Q: What is the target, and where does the binder sit?

A: It is a UrcA family protein from Rhizorhapis, possibly just one domain of it. The binder, a nanobody, sits on a mostly helical surface with a short stretch of loop. The structures and binding outcomes here all come from computation, and none has been measured.

Q: These are the starting sequences, each numbered sequentially rather than by an antibody scheme.

Target: MRARNGFAKTMLAAAGLILTSAPALASDRSVEVRYEDLDLSSDSGASTLQQRVKRAVQKVCGRADIRNITEMQDMQRCRNEASARSSRDVALAMESARNGERLASLTVEK

Starting binder: DVQLQASGGGSVQAGGSLRLSCVASQNIDNFYVMGWYRQVPGSQRERVALITKDDAVYAGSVEGRFTISRDNAKNSIYLQMNNLKPEDSAVYYCRAIGSGDYWGQGTQVTVSS

Computed backbone of the complex, before any changes:
């Protein structure tokens, strides 16, 4: 009895280029904190780095109108979260200084 | 003067667990960072984990298996080590970095296959 061949296989896929758009740089959502001028093995150098990070956190989180409870809560949440993430990078900077390594900066992100 | 006393090492079979403790002679809030390092004879000490008041950092080889934690009331940090492998065998050292750079004596961890 007869065999049936019933396949048409035509695949002309337009080449889906995997080129994704570059992610938008959020430079207004981050601040570089430089510390190559500091001796992080000293108390004064370490304290200065922590102050620079605190100011960078305030900068990336912005100001809130004290009369707007939602803005105040959002600003405070931003500051808490950015400080927690930055503490990791501060710890690595302190360790690197004690190991004789020279790192120059860290980035605080919103 | 800061003293760090590490303990909790021992021998276990692969897949087992151990918990290391490090007791500091002062309030651990006085340090910027504390952590655990390990050393196999003939090699340099390597970072295992660091902890601050707010966050922790792990070496890639231990992430997901080890957990560092703090207990301020006991002036201690801990390293919970799960799913241990023979390559985790080393002397483990506690470190604290504050106004100075302080090391404990170490505790031996031995993982047999």
């Amino acid at each position: 009895m007869r065999a049936r061949n019933g396949f048409a296989k035509t695949m002309l896929a337009a080449a889906g280029l995997i080129l994704t758009s570059a992610p938008a740089l959020a430079s207004d959502r981050s601040v570089e904190v430089r510390y190559e001028d500091l001796d992080l093995s000293s108390d004064s150098g370490a304290s200065t780095l922590q102050q620079r990070v605190k100011r960078a956190v305030q900068k990336v989180c912005g100001r809130a109108d004290i009369r707007n409870i939602t803005e105040m809560q959002d600003m405070q949440r931003c500051r808490n979260e950015a400080s927690a993430r930055s503490s990791r990078d501060v710890a690595l900077a302190m360790e690197s200084a004690r190991n004789g390594e020279r790192l120059a900066s860290l980035t605080v992100e919103k | 003067d800061v003293q760090l006393q590490a303990s909790g090492g021992g021998s276990v079979q692969a897949g087992g667990s151990l918990r290391l403790s490090c007791v500091a002679s002062q309030n651990i809030d006085n340090f910027y960072v504390m952590g655990w390092y390990r050393q196999v004879p003939g090699s340099q000490r390597e970072r295992v984990a660091l902890i601050t008041k707010d966050d922790a950092v792990y070496a890639g080889s231990v992430e997901g298996r080890f957990t560092i934690s703090r207990d301020n009331a006991k002036n201690s940090i801990y390293l919970q080590m799960n799913n241990l492998k023979p390559e985790d065998s080393a002397v483990y050292y506690c470190r604290a970095i504050g106004s100075g750079d302080y090391w404990g004596q170490g505790t031996q961890v031995t993982v047999s296959s």

Which residues meet?

A: The site centers on the target's helical stretch from A84 to N99, along with L40 to D43 and A46. The binder's CDR1 covers A46, A91 and M94, its CDR2 lies along A84, S87 and R88, and its CDR3 meets R98 and N99. From the binder's framework, Y37 hydrogen-bonds to target E95 and R47 forms a salt bridge with it.

Q: Suppose S99T is introduced into the binder's CDR3. What happens to binding?

A: It probably weakens. S99 hydrogen-bonds through the backbone with target R98, while the variant has no reliable pose. Threonine adds only a methyl group, and the contacts don't show why that matters.

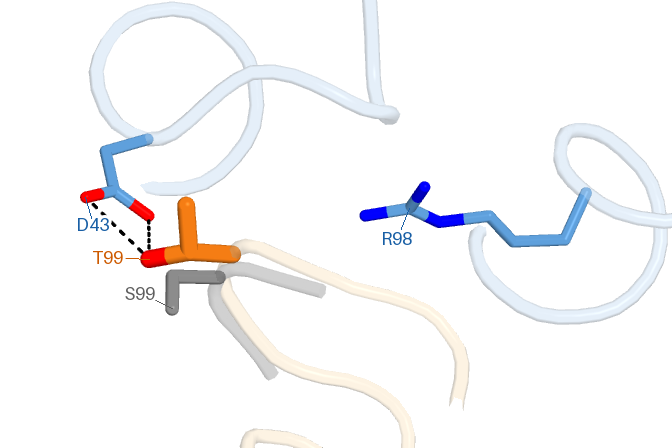
S99T near target D43 and R98, with the old side chain gray, the new one orange and the target's residues blue. Here and below, any dashes link polar atoms that lie close in one sampled model; only those that persist from model to model count as bonds in the text.

Q: Does a variant with Y32S in CDR1 and R95E in CDR3 bind more tightly or more loosely?

A: Far more loosely, by prediction. Binder Y32 rests against target A46 and M94, and binder R95 hydrogen-bonds to target N99. The variant, which cannot be placed with confidence, removes a ring and reverses a charge, so either mutation could be responsible.

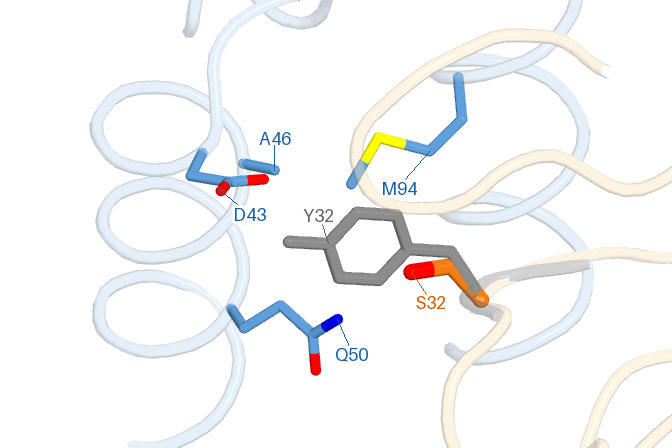
Y32S, overlaid on the earlier design's pose, with target D43, A46, Q50 and M94.

Q: Is the G98N variant, in CDR3, predicted to bind more strongly?

A: No, much more weakly. G98 makes a backbone hydrogen bond with target R98, and with asparagine no convincing pose emerges. Glycine's flexibility may help the loop in this particular design.

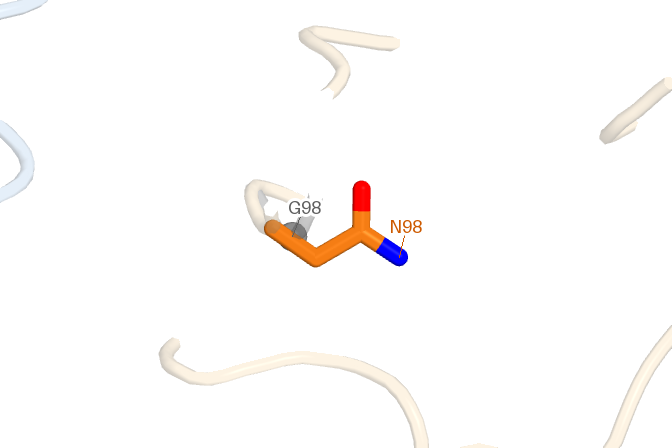
G98N, overlaid on the earlier design's pose, with no target residue close enough to draw.

Q: Is D101E, also in CDR3, likely to make the binder stickier?

A: No, likely far less sticky. D101 lies against target R98, and the variant's position is uncertain. Glutamate keeps the negative charge, so its extra length may be the difficulty.

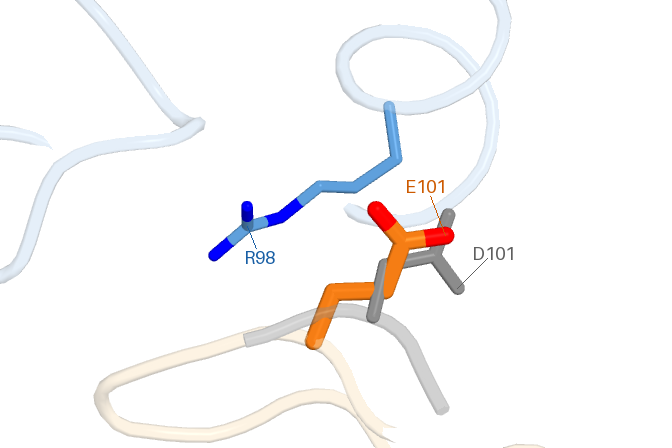
D101E beside target R98.

Q: Suppose CDR2 receives L50N. What then?

A: Binding is expected to fall sharply. Binder L50 presses against target E95, and the variant finds no dependable pose. Even a charged residue has a nonpolar stem, which leucine probably covers better than polar asparagine can.

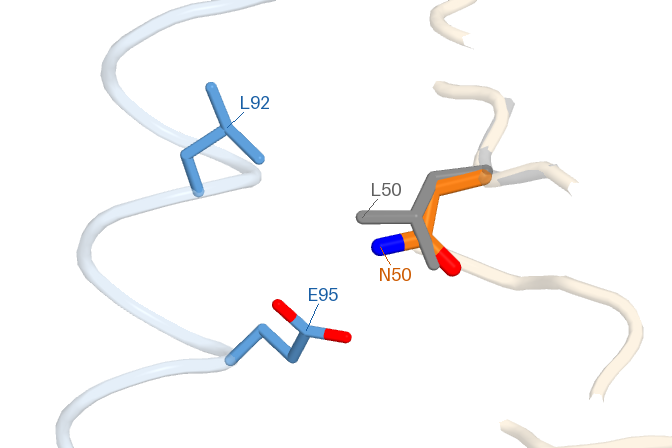
L50N, overlaid on the earlier design's pose, with target L92 and E95.

Q: Does D55F, in CDR2, tighten or loosen binding?

A: It is predicted to loosen it. D55 sits against target R88, while the variant has no trustworthy placement. A bulky, nonpolar ring may fit poorly so close to the helix.

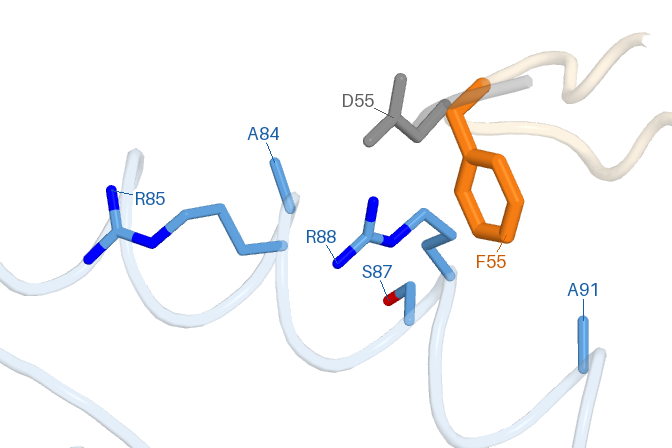
D55F with target A84, R85, S87, R88 and A91.

Q: Is a variant with V57Y in CDR2 and G100Y in CDR3 predicted to bind more strongly?

A: No, it appears far weaker. V57 leans on target R88, and G100 only grazes target R98. Both mutations add considerable bulk, but with the pose unresolved and two changes at once, neither can be singled out.

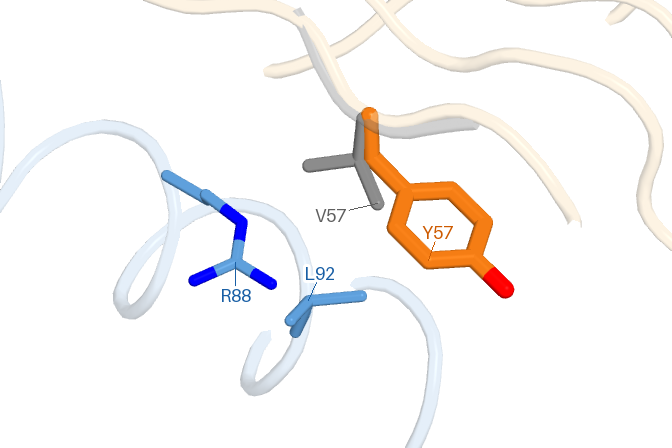
V57Y, overlaid on the earlier design's pose, with target R88 and L92.

Q: Are G100K and D101S together likely to make it stickier?

A: No, likely much less sticky, and the pose is again unclear. The pair adds a positive charge and removes a negative one beside target R98, which is itself positive. Repulsion is plausible, though the individual effects are unknown.

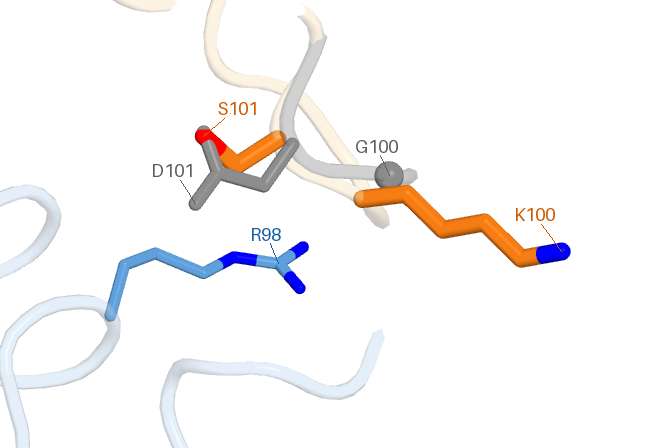
G100K and D101S, overlaid on the earlier design's pose, with target R98.

Q: Suppose the binder gets D55S. What happens?

A: Binding likely improves, and this becomes the best design so far. Where aspartate rests on target R88, serine hydrogen-bonds to target S87 and the backbone of A84, although neighboring binder D54 loses its contacts with those two residues. Taken with D55F, this suggests that a small polar side chain suits the spot.

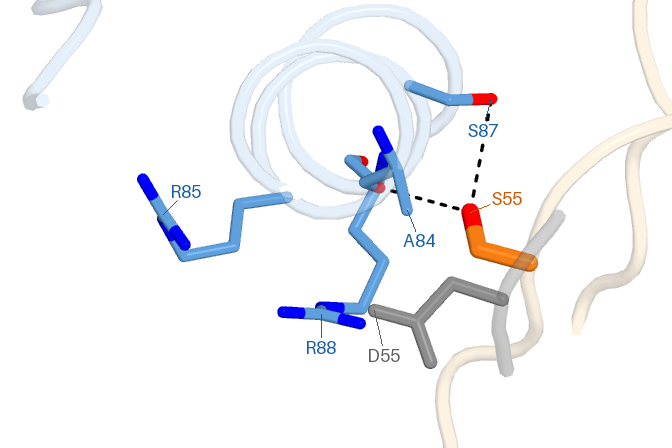
D55S with target A84, R85, S87 and R88.

Q: With D55S carried forward, does Y32F bind more tightly or more loosely than the best design so far?

A: Much more loosely, according to the prediction. In the D55S design, Y32 hydrogen-bonds to target D43 and touches target A46 and Q50. Phenylalanine contacts D43, A46 and M94, and binder V57 picks up target L92. Giving up the hydrogen bond with no added size in return may explain the drop.

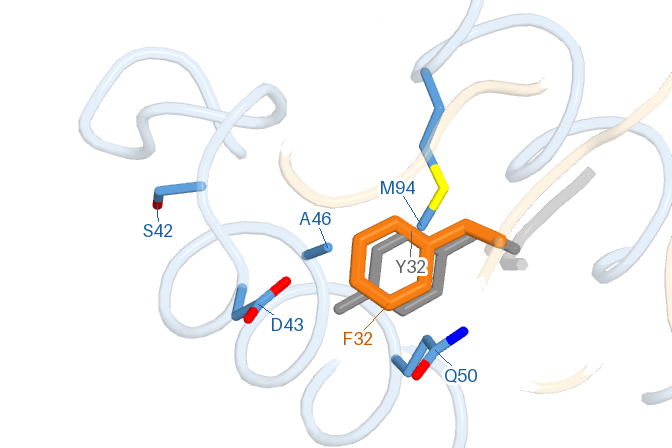
Y32F with target S42, D43, A46, Q50 and M94.

Q: Is S99T predicted to strengthen binding now that D55S is present?

A: No, it again appears weaker. Threonine keeps the backbone hydrogen bond with target R98 and gains nothing, so the contacts leave the loss unexplained.

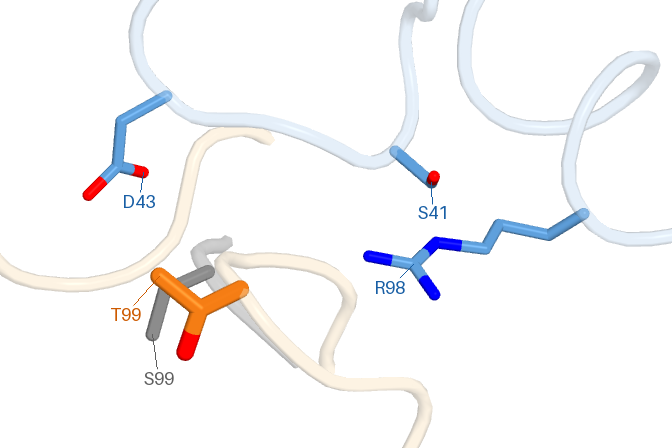
S99T with target S41, D43 and R98.

Q: Is R95E, without Y32S, likely to make the binder stickier?

A: No, likely far less sticky. Binder R95 hydrogen-bonds to target N99, and the variant has no credible pose. Glutamate is shorter, cannot donate that bond, and may be repelled by the target's own E95.

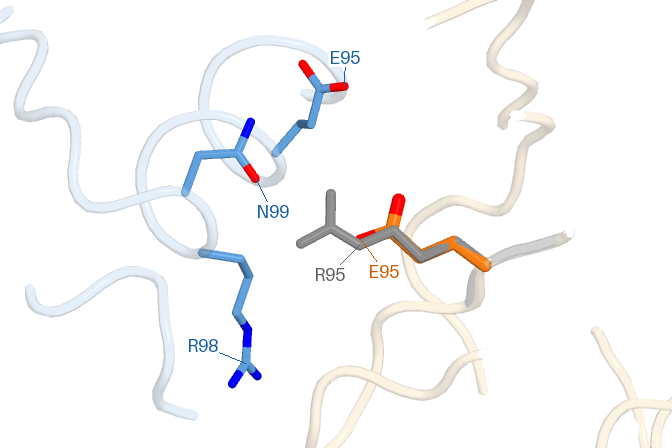
R95E, overlaid on the earlier design's pose, with target E95, R98 and N99.

Q: Suppose Y32M is introduced. How does binding respond?

A: It probably weakens greatly. Tyrosine meets target D43, A46 and Q50, while the methionine variant cannot be placed reliably. A flexible chain with neither ring nor hydroxyl seems a poor substitute.

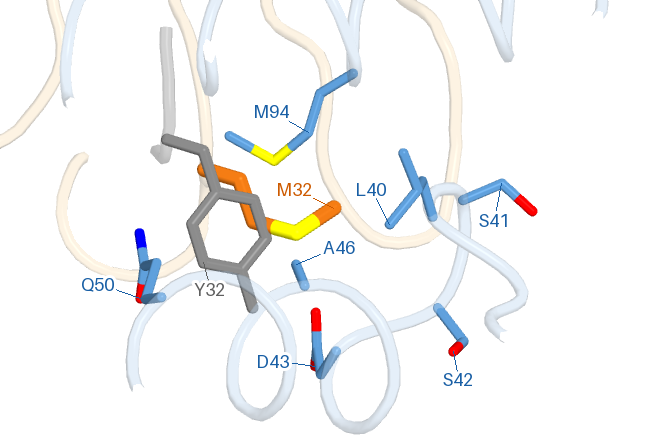
Y32M with target L40 to D43, A46, Q50 and M94.

Q: Does S99R bind more tightly or more loosely?

A: Neither; it is predicted to bind about as well, and the mutation is not kept. Arginine retains the backbone bond with target R98 and reaches target D43 to form a salt bridge. The cost of ordering a long side chain and stripping away its water may cancel that gain.

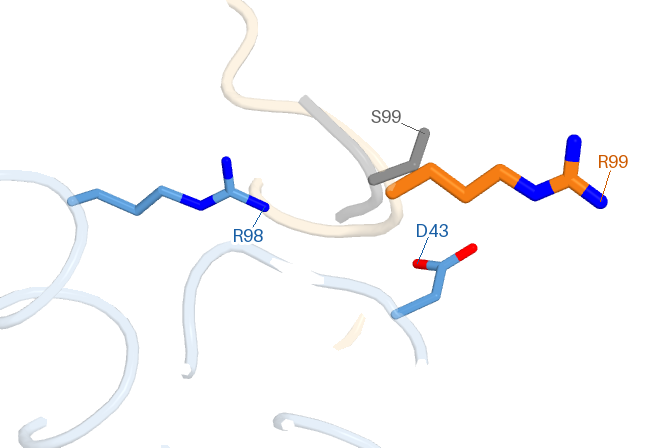
S99R with target D43 and R98.

Q: Is the Y32W variant predicted to bind more strongly?

A: Yes, and it becomes the best design so far. Tryptophan gives up the hydrogen bond to target D43 and the contact with Q50, but spreads across S41, S42, D43, A46 and M94. Binder V33 also gains contact with target M94. The broader ring probably repays the lost bond in a way that phenylalanine and methionine cannot.

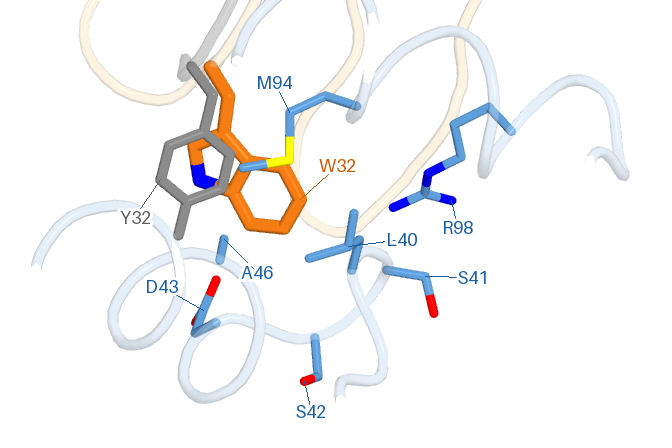
Y32W with target L40 to D43, A46, M94 and R98.

Q: With D55S and Y32W in place, are G98N and S99T together likely to make it stickier?

A: Yes, likely stickier, and both are carried forward. Each position keeps its backbone bond with target R98. T99 now also nestles against target S42 and D43, and binder S55 packs against target S87. Each mutation alone is predicted to weaken earlier designs, so the benefit may depend on the pairing or on W32, which touches the same target residues as T99. These variants cannot separate the possibilities.

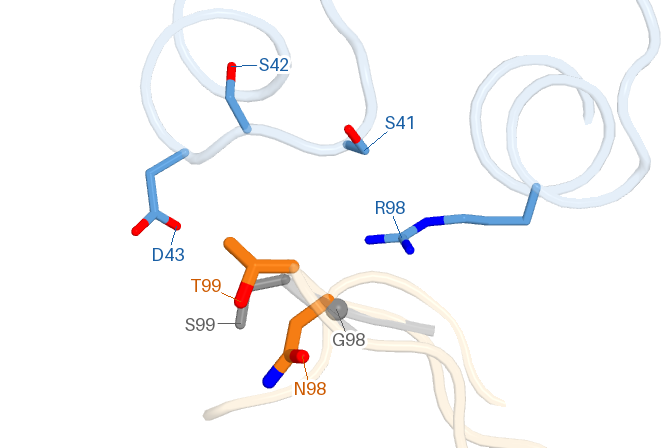
G98N and S99T with target S41, S42, D43 and R98.

Q: Suppose G100L is added. What happens to binding?

A: It is expected to weaken greatly. G100 hardly reaches target R98, yet with leucine the binder has no settled pose. Every variant replacing this glycine fares badly, which suggests a role in loop shape, though only this one isolates the position.

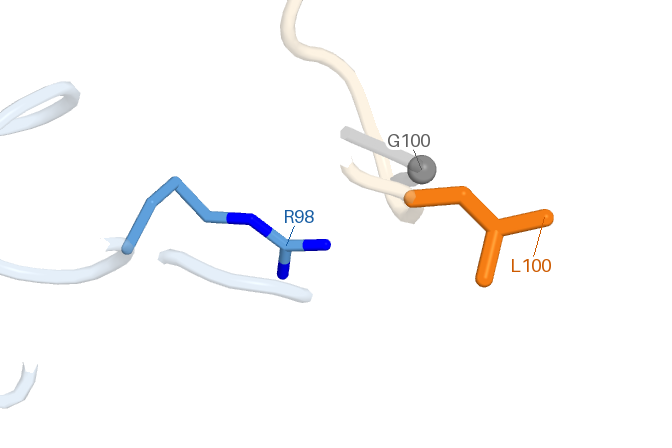
G100L beside target R98.

Q: Which design is best overall?

A: The one carrying Y32W, D55S, G98N and S99T. It is predicted to bind far better than the start, with moderate confidence in its modelled interface.

Its sequence: DVQLQASGGGSVQAGGSLRLSCVASQNIDNFWVMGWYRQVPGSQRERVALITKDSAVYAGSVEGRFTISRDNAKNSIYLQMNNLKPEDSAVYYCRAINTGDYWGQGTQVTVSS

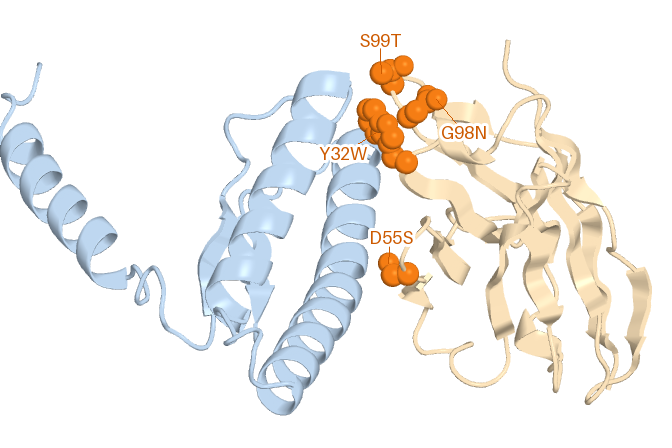
The whole final complex, with the target pale blue, the binder pale orange and the side chains that differ from the start as orange spheres.

Q: What does this target want from a binder?

A: The predictions favor a broad aromatic at binder position 32, with tryptophan covering target S41 to D43, A46 and M94. They favor a small hydrogen-bonding residue at 55, where serine finally bonds to target S87 and the backbone of R88. Target E95 is held by binder Y37 and R47, neither of which is varied, and by nonpolar L50. In CDR3, they favor arginine at 95 for target N99, backbone bonds from 98 and 99 to target R98, glycine at 100 and aspartate at 101. N98 and T99 are favored only as a pair alongside W32 and S55.

The predictions argue against phenylalanine or methionine at 32, asparagine at 50, a bulky ring at 55, a negative charge at 95, replacing the glycine at 100 and lengthening the side chain at 101.